Client: Which surface of the target does this nanobody cover?

Consultant: A helix and its neighbouring loops on a glutaredoxin from Alphaproteobacteria. The patch mixes arginines and glycines with a glutamate, an isoleucine and a threonine.

Client: The target sequence is: MPEIEIYTQRGCPFCVRAVALLESKKVPFKEINAPRGTQEREDAIRRSGGSTTVPQVFVGDRCLGGCDDLMSLERQGKLDAALGLGEN

The starting nanobody is: QVQLVESGGGLVQAGGTLKLSCAASGSSSGIRYMAWYRQAPGKQRELVASIDIYGPIYYADSVKGRFTISKDNAENTLYLRMNSLKPEDTAVYYCKAIVRRRRPGPEYWGQGTQVTVSS

The two are predicted to dock like this:
């Protein structure tokens, strides 16, 4: 099962919302603190293909995007599949 | 493909000023993030300053107030103006760019330009 990772920073309302959504799915995920100027932030930018903001959510090497992207996937009913839930 | 070429390095006395340039060419219209890094002998490469298309400029604490990053979009050139230079600023300075892609792609790096600050 690929790891679910979310890059965040303190004082980030979109990060709070994205984390809450992942928590509601009851899946294990790793929260990575990535303030500007850290290697973790550079990793998020590189892994997302150039998105410079947080949050950024990954399932293994696949970028699901930021808060708005997660909310869109949820509204479309596609987030569970993207997280690897409910698949056979 | 993006090519990055740095220039403007050299030898300068402490307290002096240099302006580094990084010219981007090739498929550079998709650049979303550019940064200056530096590497002193025997040390790890460190982020000095960065600029993105949507967000604020970042400076490392060690250079804040002395260095200014800017980008000329018409010339597709990244600049680093370095004022009040110190011997501790001696390093090879590298330009980095990240281009927007649907999936992760390579980071682009220049070859570097040497900055040497003498006391």
């Amino acid at each position: 099962m690929p790891e679910i990772e979310i890059y965040t920073q303190r004082g980030c309302p979109f990060c709070v919302r994205a984390v809450a959504l992942l928590e509601s799915k009851k899946v294990p995920f790793k929260e990575i603190n990535a303030p500007r100027g850290t290697q973790e932030r550079e990793d998020a930018i590189r892994r997302s293909g150039g998105s410079t903001t947080v949050p950024q959510v990954f399932v293994g090497d696949r970028c699901l995007g930021g808060c708005d992207d997660l909310m869109s996937l949820e509204r479309q009913g596609k987030l569970d599949a993207a997280l690897g839930l409910g698949e056979n | 493909q993006v090519q990055l070429v740095e220039s403007g390095g050299g030898l300068v006395q402490a307290g002096g000023t240099l302006k580094l340039s990084c010219a981007a060419s090739g498929s550079s219209s998709g650049i979303r993030y550019m940064a200056w890094y530096r590497q002193a002998p025997g040390k790890q490469r460190e982020l000095v300053a960065s600029i993105d298309i949507y967000g604020p400029i970042y400076y490392a604490d060690s250079v804040k107030g002395r260095f200014t990053i800017s980008k000329d979009n018409a010339e597709n050139t990244l600049y680093l103006r370095m004022n009040s230079l110190k011997p501790e600023d001696t390093a090879v300075y590298y330009c980095k760019a990240i281009v927007r892609r649907r999936r992760p792609g390579p980071e682009y790096w220049g070859q570097g330009t040497q900055v040497t600050v003498s006391s």

How do they meet?

Consultant: All structures and binding effects here are computed, not measured. The binder's Y33, Y37 and K96 converge on E42 in the target's helix. Its CDR2 loop meets target R36, G37 and T52, while CDR3 runs along the helix to target G49. Each candidate alters the best binder so far, called the parent, and replaces it only if predicted to bind better.

Client: Would P56Y, I98V and E107Q hurt how this binder sticks? P56 rests on target R36, I98 on target I45, and E107 forms a salt bridge with target R46.

Consultant: Yes, they're predicted to hurt, and no reliable pose emerges. Glutamine lacks the bridging charge and valine shortens a hydrophobic contact, so either could contribute, as could the bulky tyrosine.

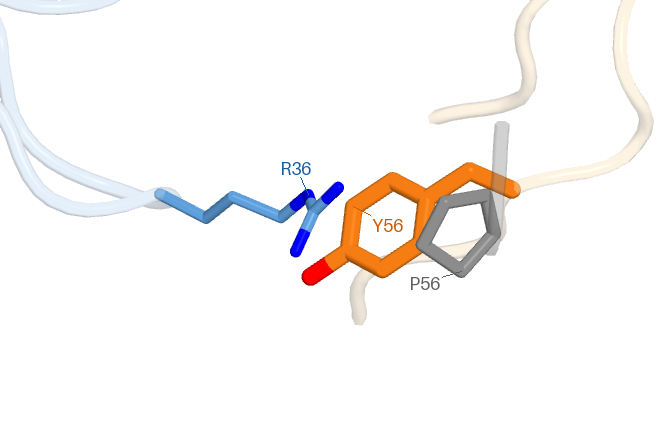
P56Y is overlaid on the parent's pose beside target R36, with the old side chain gray, the new one orange and the target blue. Here and below, any dashes link polar atoms that lie close in one sampled model; the text counts only contacts that most of the models share.

Client: Which way do D52T and V99A shift affinity? The binder's D52 hydrogen-bonds to the target's T52, and V99 grazes target G49.

Consultant: Downward; affinity likely drops. The new contacts are uncertain, but threonine may be a poor substitute for aspartate's hydrogen-bonding carboxylate.

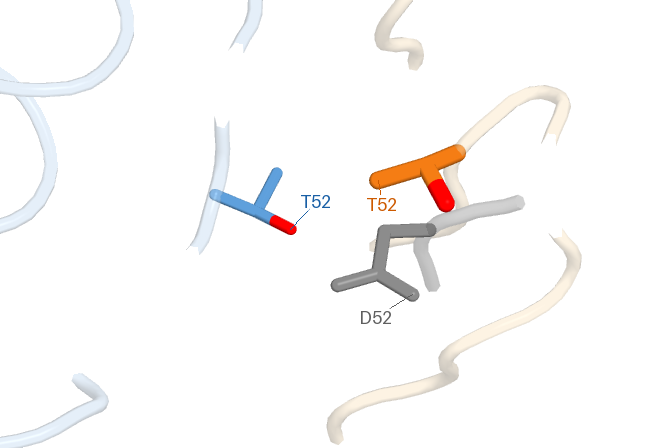
The binder's D52T is shown with the target's T52.

Client: Does a candidate with Y33K and I98L gain or lose affinity? Y33, in CDR1, hydrogen-bonds to target E42 and lies against target I45 and T52. I98 also touches I45.

Consultant: It's predicted to lose affinity, and it finds no convincing placement. Lysine could in principle pair with a glutamate, but probably cannot replace the ring's broad packing surface. Leucine's share is unclear.

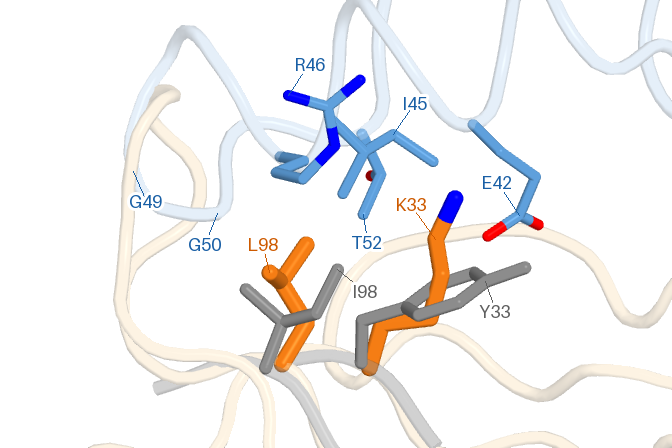
Y33K and I98L are overlaid on the parent's pose near target E42, I45, R46 and T52.

Client: How would you describe the impact of Y58E with P104Y? Y58, in CDR2, covers target R36 and G37, while P104, in CDR3, leans on target R47.

Consultant: Negative, most likely. With no trustworthy pose, I can only infer that glutamate's charge doesn't repay the lost aromatic surface, or that tyrosine fits poorly beside the helix.

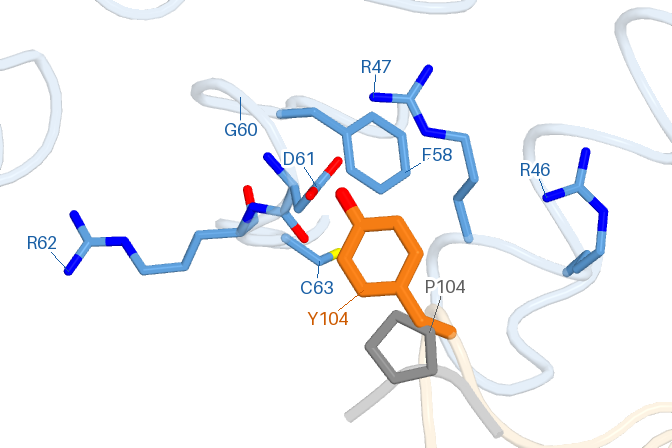
P104Y is overlaid on the parent's pose near target R46, R47, D61 and R62.

Client: Would Y33R and P104S weaken binding? They replace the ring over target E42, I45 and T52 and the proline against target R47.

Consultant: Yes, weaker binding is expected, with the arrangement unresolved. As with lysine, a positive charge near target E42 may be no substitute for tyrosine, though serine could also be responsible.

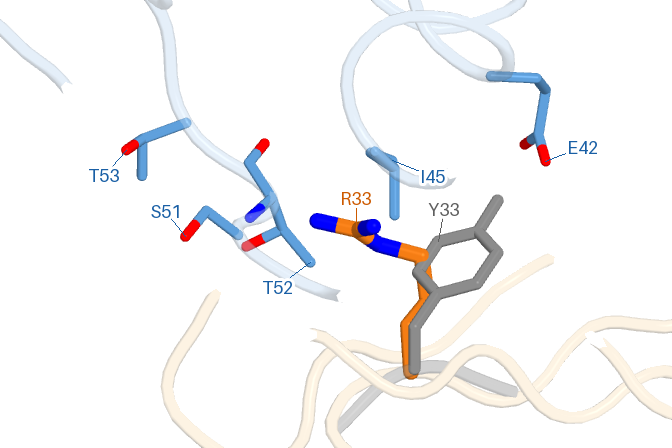
Y33R is overlaid on the parent's pose near target E42, I45 and T52.

Client: Predict the direction for D52E with R101L. The aspartate bonds to target T52, and R101 shares a backbone hydrogen bond with target G49.

Consultant: Downward; affinity likely falls, and the binder's position is unclear. Leucine can in principle make the same backbone bond, so I suspect glutamate's extra length, without being able to separate the two.

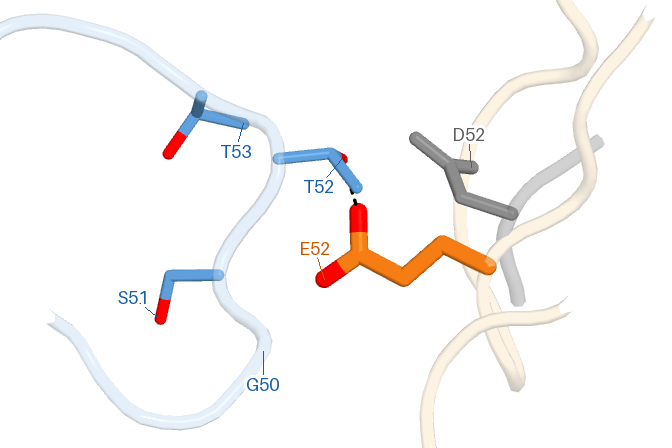
D52E is shown beside the target loop from G50 to T53.

Client: Is affinity gained or lost with Y33R and D52G? Both original residues touch target T52, and Y33 also meets target E42 and I45.

Consultant: Lost, by the prediction, so the starting design remains the parent. No dependable complex results, plausibly because hydrogen bonds and packing around target T52 are removed together.

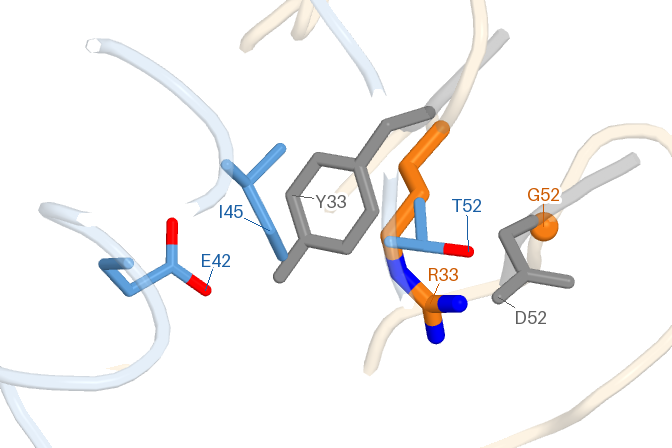
Y33R and D52G are overlaid on the parent's pose near target E42, I45 and T52.

Client: What impact do R102E, P104G and P106R have? All lie in CDR3, where P104 rests on target R47 and the other two make no lasting contact.

Consultant: Strongly positive, most likely, and this candidate becomes the parent. The pose shifts, with G104 skimming target R46 through G49, while E102 and R106 hold no steady contact. Binder L47 now meets target E42, binder S50 hydrogen-bonds to target R36, and binder I98 moves from target I45 to R46. Removing the prolines may let the loop relax and the whole binder settle, but no single change can claim the gain.

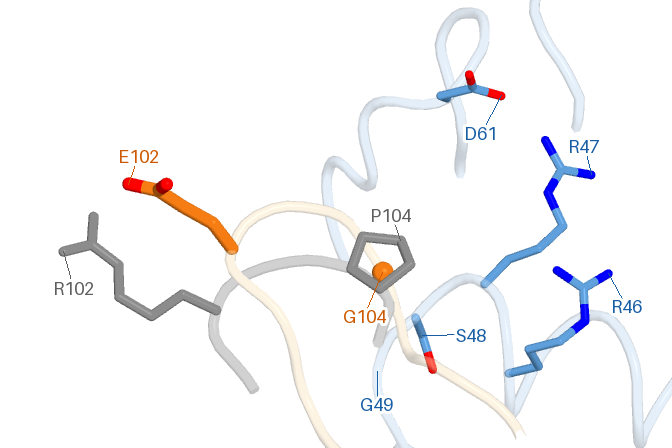
P104G and R102E are shown with target R46 through G49 and D61.

Client: Would R32Y, Y58W and R100L hurt? R32, in CDR1, brushes target G49 and G50, Y58 covers target R36 and G37, and R100 lies against G49.

Consultant: Yes, they're predicted to hurt badly, leaving no credible pose. Target glycines allow close approach to the backbone, so larger rings or branched side chains may be hard to accommodate there.

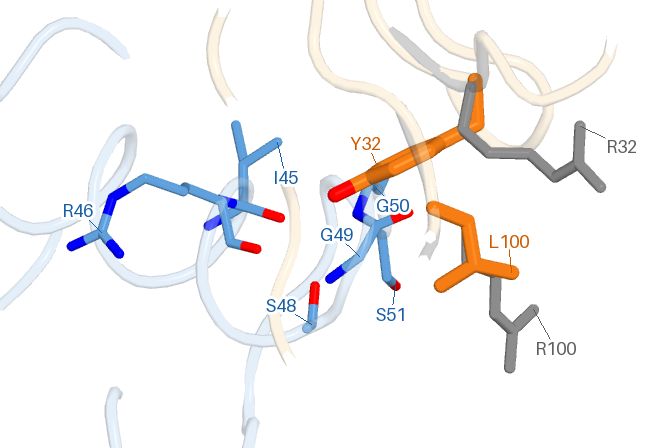
R32Y and R100L are overlaid on the parent's pose near target S48, G49 and G50.

Client: Where does affinity go with Y58F and G104Y? Y58 sits on target R36 and G37, and G104 lightly contacts target R46 through G49.

Consultant: Sharply downward, in the prediction, with no reliable contacts to inspect. Phenylalanine keeps the ring, which makes crowding at 104 a tempting explanation, but the hydroxyl of Y58 could matter too.

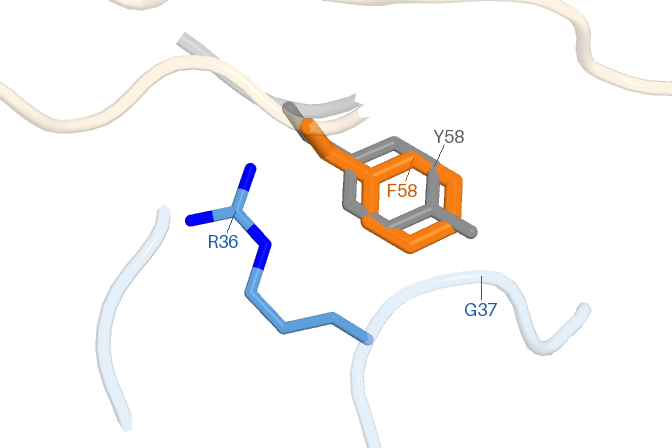
Y58F is shown with target R36 and G37.

Client: Does the I57T and R100K candidate gain or lose against the parent? I57, in CDR2, has no stable partner, and R100 rests on target G49.

Consultant: It gains predicted affinity, and both changes carry forward. K100 keeps the contact with G49, and T57 just reaches target R36. Lysine preserves a long, positive side chain and threonine may suit the polar edge, though such small contact differences hardly explain the gain.

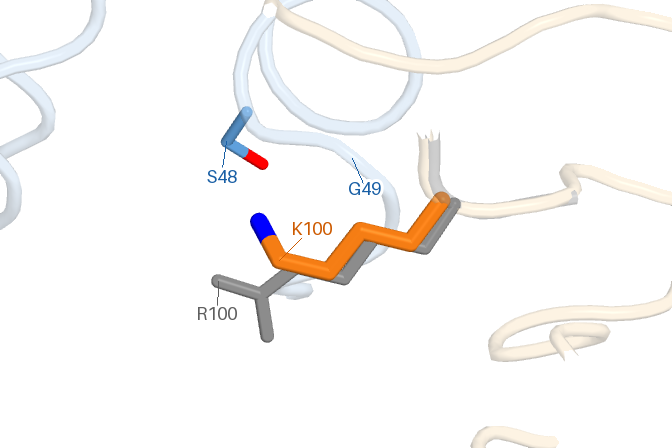
R100K is shown with target S48 and G49.

Client: How would you describe the effect of K100S with G105D? K100 lies on target G49, and the backbone of G105 hydrogen-bonds to that of target R46.

Consultant: Very negative, most likely, and the pose becomes uncertain. Serine may be too short to keep the packing, while aspartate may obstruct the close backbone approach that glycine permits, despite the arginines nearby.

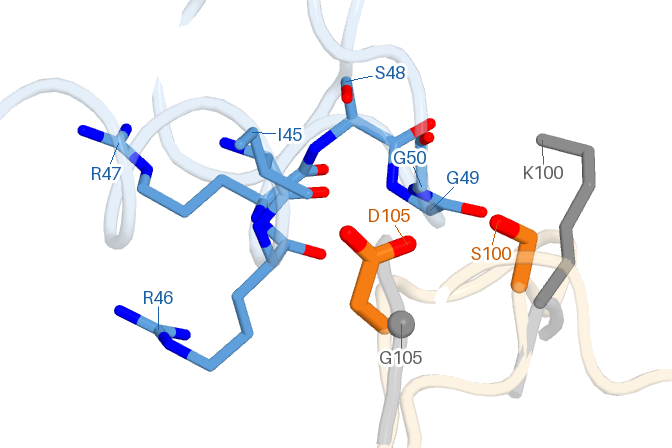
G105D and K100S are overlaid on the parent's pose along target I45 through G50.

Client: Would Y33F and G105N loosen the binder's hold? Y33 bonds to target E42 and covers target I45 and T52, while G105 bonds to target R46.

Consultant: Yes, a large loss is predicted, without a settled pose. Phenylalanine lacks the hydroxyl that bonds to E42, and asparagine adds bulk at a backbone contact. Either might be enough.

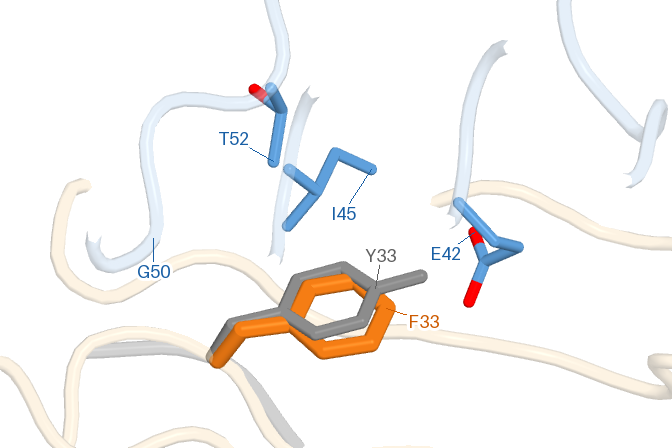
Y33F is overlaid on the parent's pose near target E42, I45, G50 and T52.

Client: Predict the shift from K96H, R103D and E107Y in CDR3. K96 forms a salt bridge with target E42, R103 grazes target D61 and R62, and E107 leans on target R46.

Consultant: Downward; affinity likely drops steeply. The new geometry is unreliable, but histidine is shorter than lysine and mostly neutral, so a lost salt bridge is one plausible cause among the three changes.

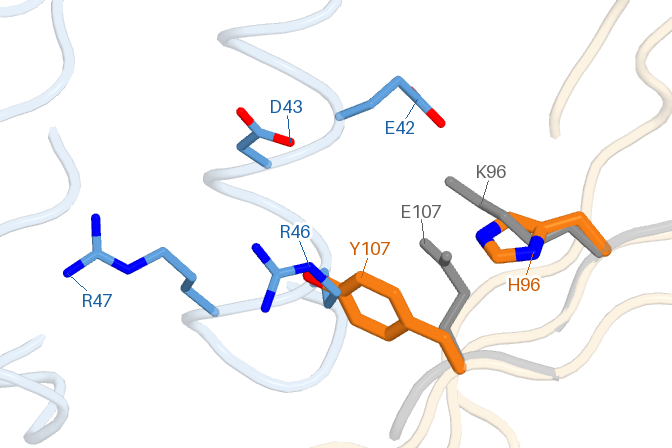
E107Y and K96H are overlaid on the parent's pose near target E42, D43, R46 and R47.

Client: Do Y33A, K96S and G104N gain or lose affinity? Y33 and K96 both engage target E42, and G104 skims the end of the target's helix.

Consultant: They're expected to lose a great deal, and no clear binding mode remains. Alanine and serine probably leave E42 short of partners, and asparagine may restrict the loop.

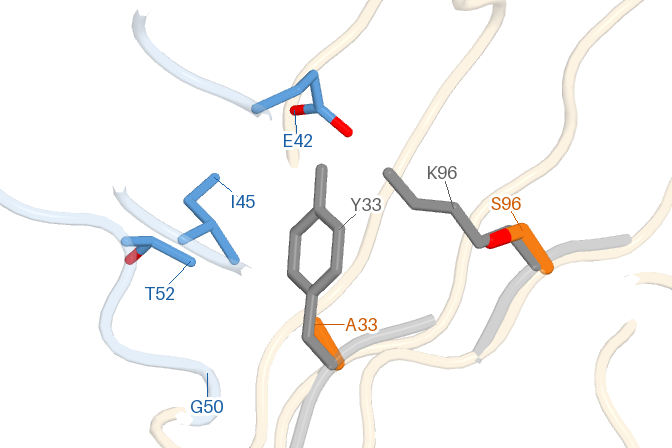
Y33A and K96S are overlaid on the parent's pose near target E42, I45 and T52.

Client: What is the impact of P56G with R101L? In this parent, neither original residue touches the target consistently.

Consultant: Positive, most likely, making this the new parent. Neither G56 nor L101 has a steady partner, so contacts don't explain it; altered loop flexibility is one possibility. R101L also appeared in the predicted loss with D52E, but there it had a different companion, and position 101 was bonded to the target.

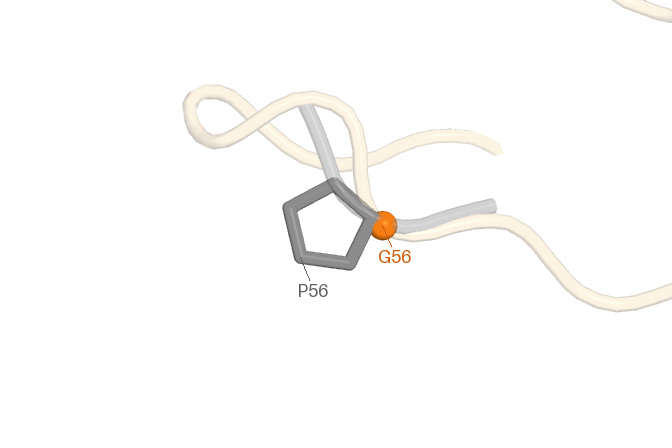
P56G is shown, with no target residue near enough to draw.

Client: Would D52L and R103K hurt? D52 hydrogen-bonds to target T52, and R103 lies against target R62 despite their like charges.

Consultant: Yes, they're predicted to hurt severely, and the binder can't be placed with confidence. Lysine keeps the charge at 103, whereas leucine's side chain cannot hydrogen-bond. That points tentatively to position 52, in keeping with the candidates carrying threonine, glutamate or glycine there.

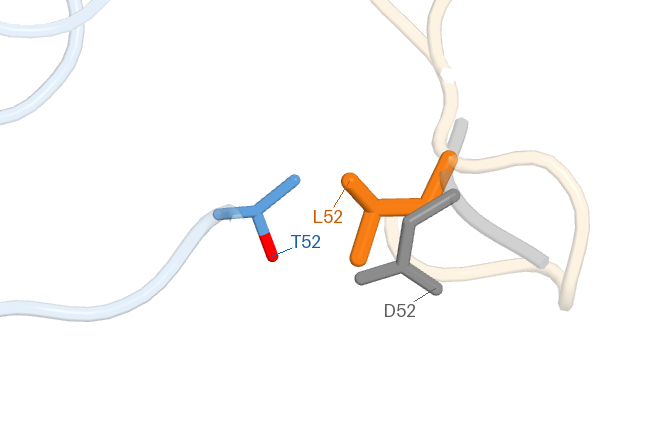
The binder's D52L is shown with the target's T52.

Client: Which direction do G55D and L101G move affinity? Neither G55, in CDR2, nor L101, in CDR3, has a regular target contact.

Consultant: Neither direction; affinity is likely about unchanged, so the parent stays. The new residues also lack steady contacts, and binder R103 stops resting on target R62. Both positions seem tolerant of these changes, and that contact may contribute little.

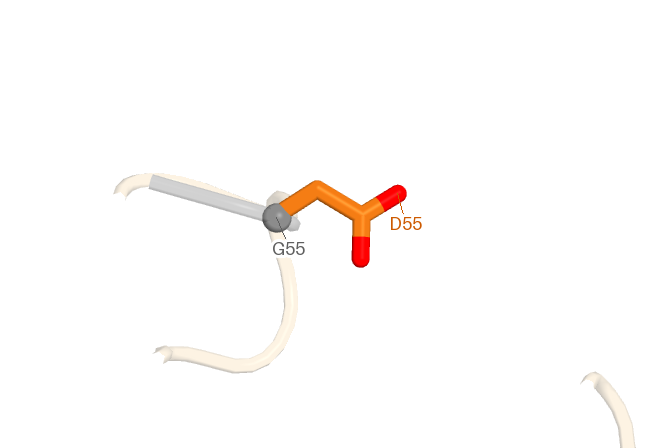
G55D is shown, with no target residue close enough to include.

Client: Which design comes out best overall?

Consultant: The one carrying P56G, I57T, R100K, R101L, R102E, P104G and P106R. It is predicted to bind far better than the start, with a confidently modelled interface.

Its sequence is: QVQLVESGGGLVQAGGTLKLSCAASGSSSGIRYMAWYRQAPGKQRELVASIDIYGGTYYADSVKGRFTISKDNAENTLYLRMNSLKPEDTAVYYCKAIVKLERGGREYWGQGTQVTVSS

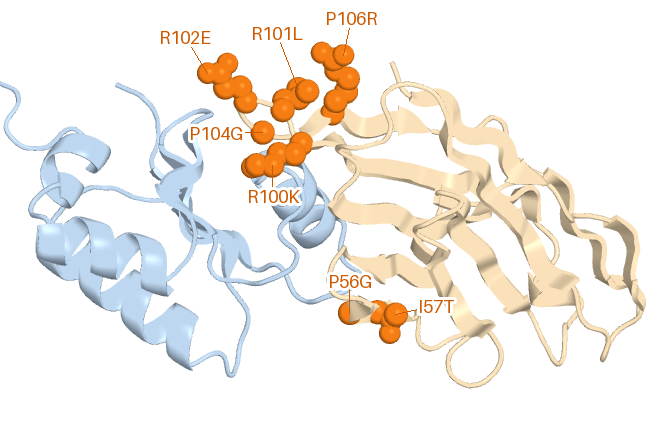
The final complex shows the target in pale blue and the binder in pale orange, with side chains that differ from the start as orange spheres.

Client: So what does this target want from a binder?

Consultant: The predictions favor surrounding target E42 with hydrogen bonds from binder Y33 and Y37, a positive charge from K96 and packing from L47. For the target's loops, they favor a short carboxylate at binder 52 facing target T52, a small hydroxyl at binder 50 bonding to target R36, and tyrosine at binder 58 over R36 and G37.

In CDR3, they favor glycines at 104 and 105, where the backbone runs close to the helix, with hydrophobic I98 and acidic E107 against target R46 and the long K100 side chain on target G49. The gains come from changes around the edges that leave the partners of target E42 and T52 in place.

They argue against replacing binder Y33, D52, Y58 or K96, putting side chains at 104 or 105, or trading an aromatic ring for a charge merely because an opposite charge lies nearby. Since every candidate combines changes, each preference for a single position remains an inference.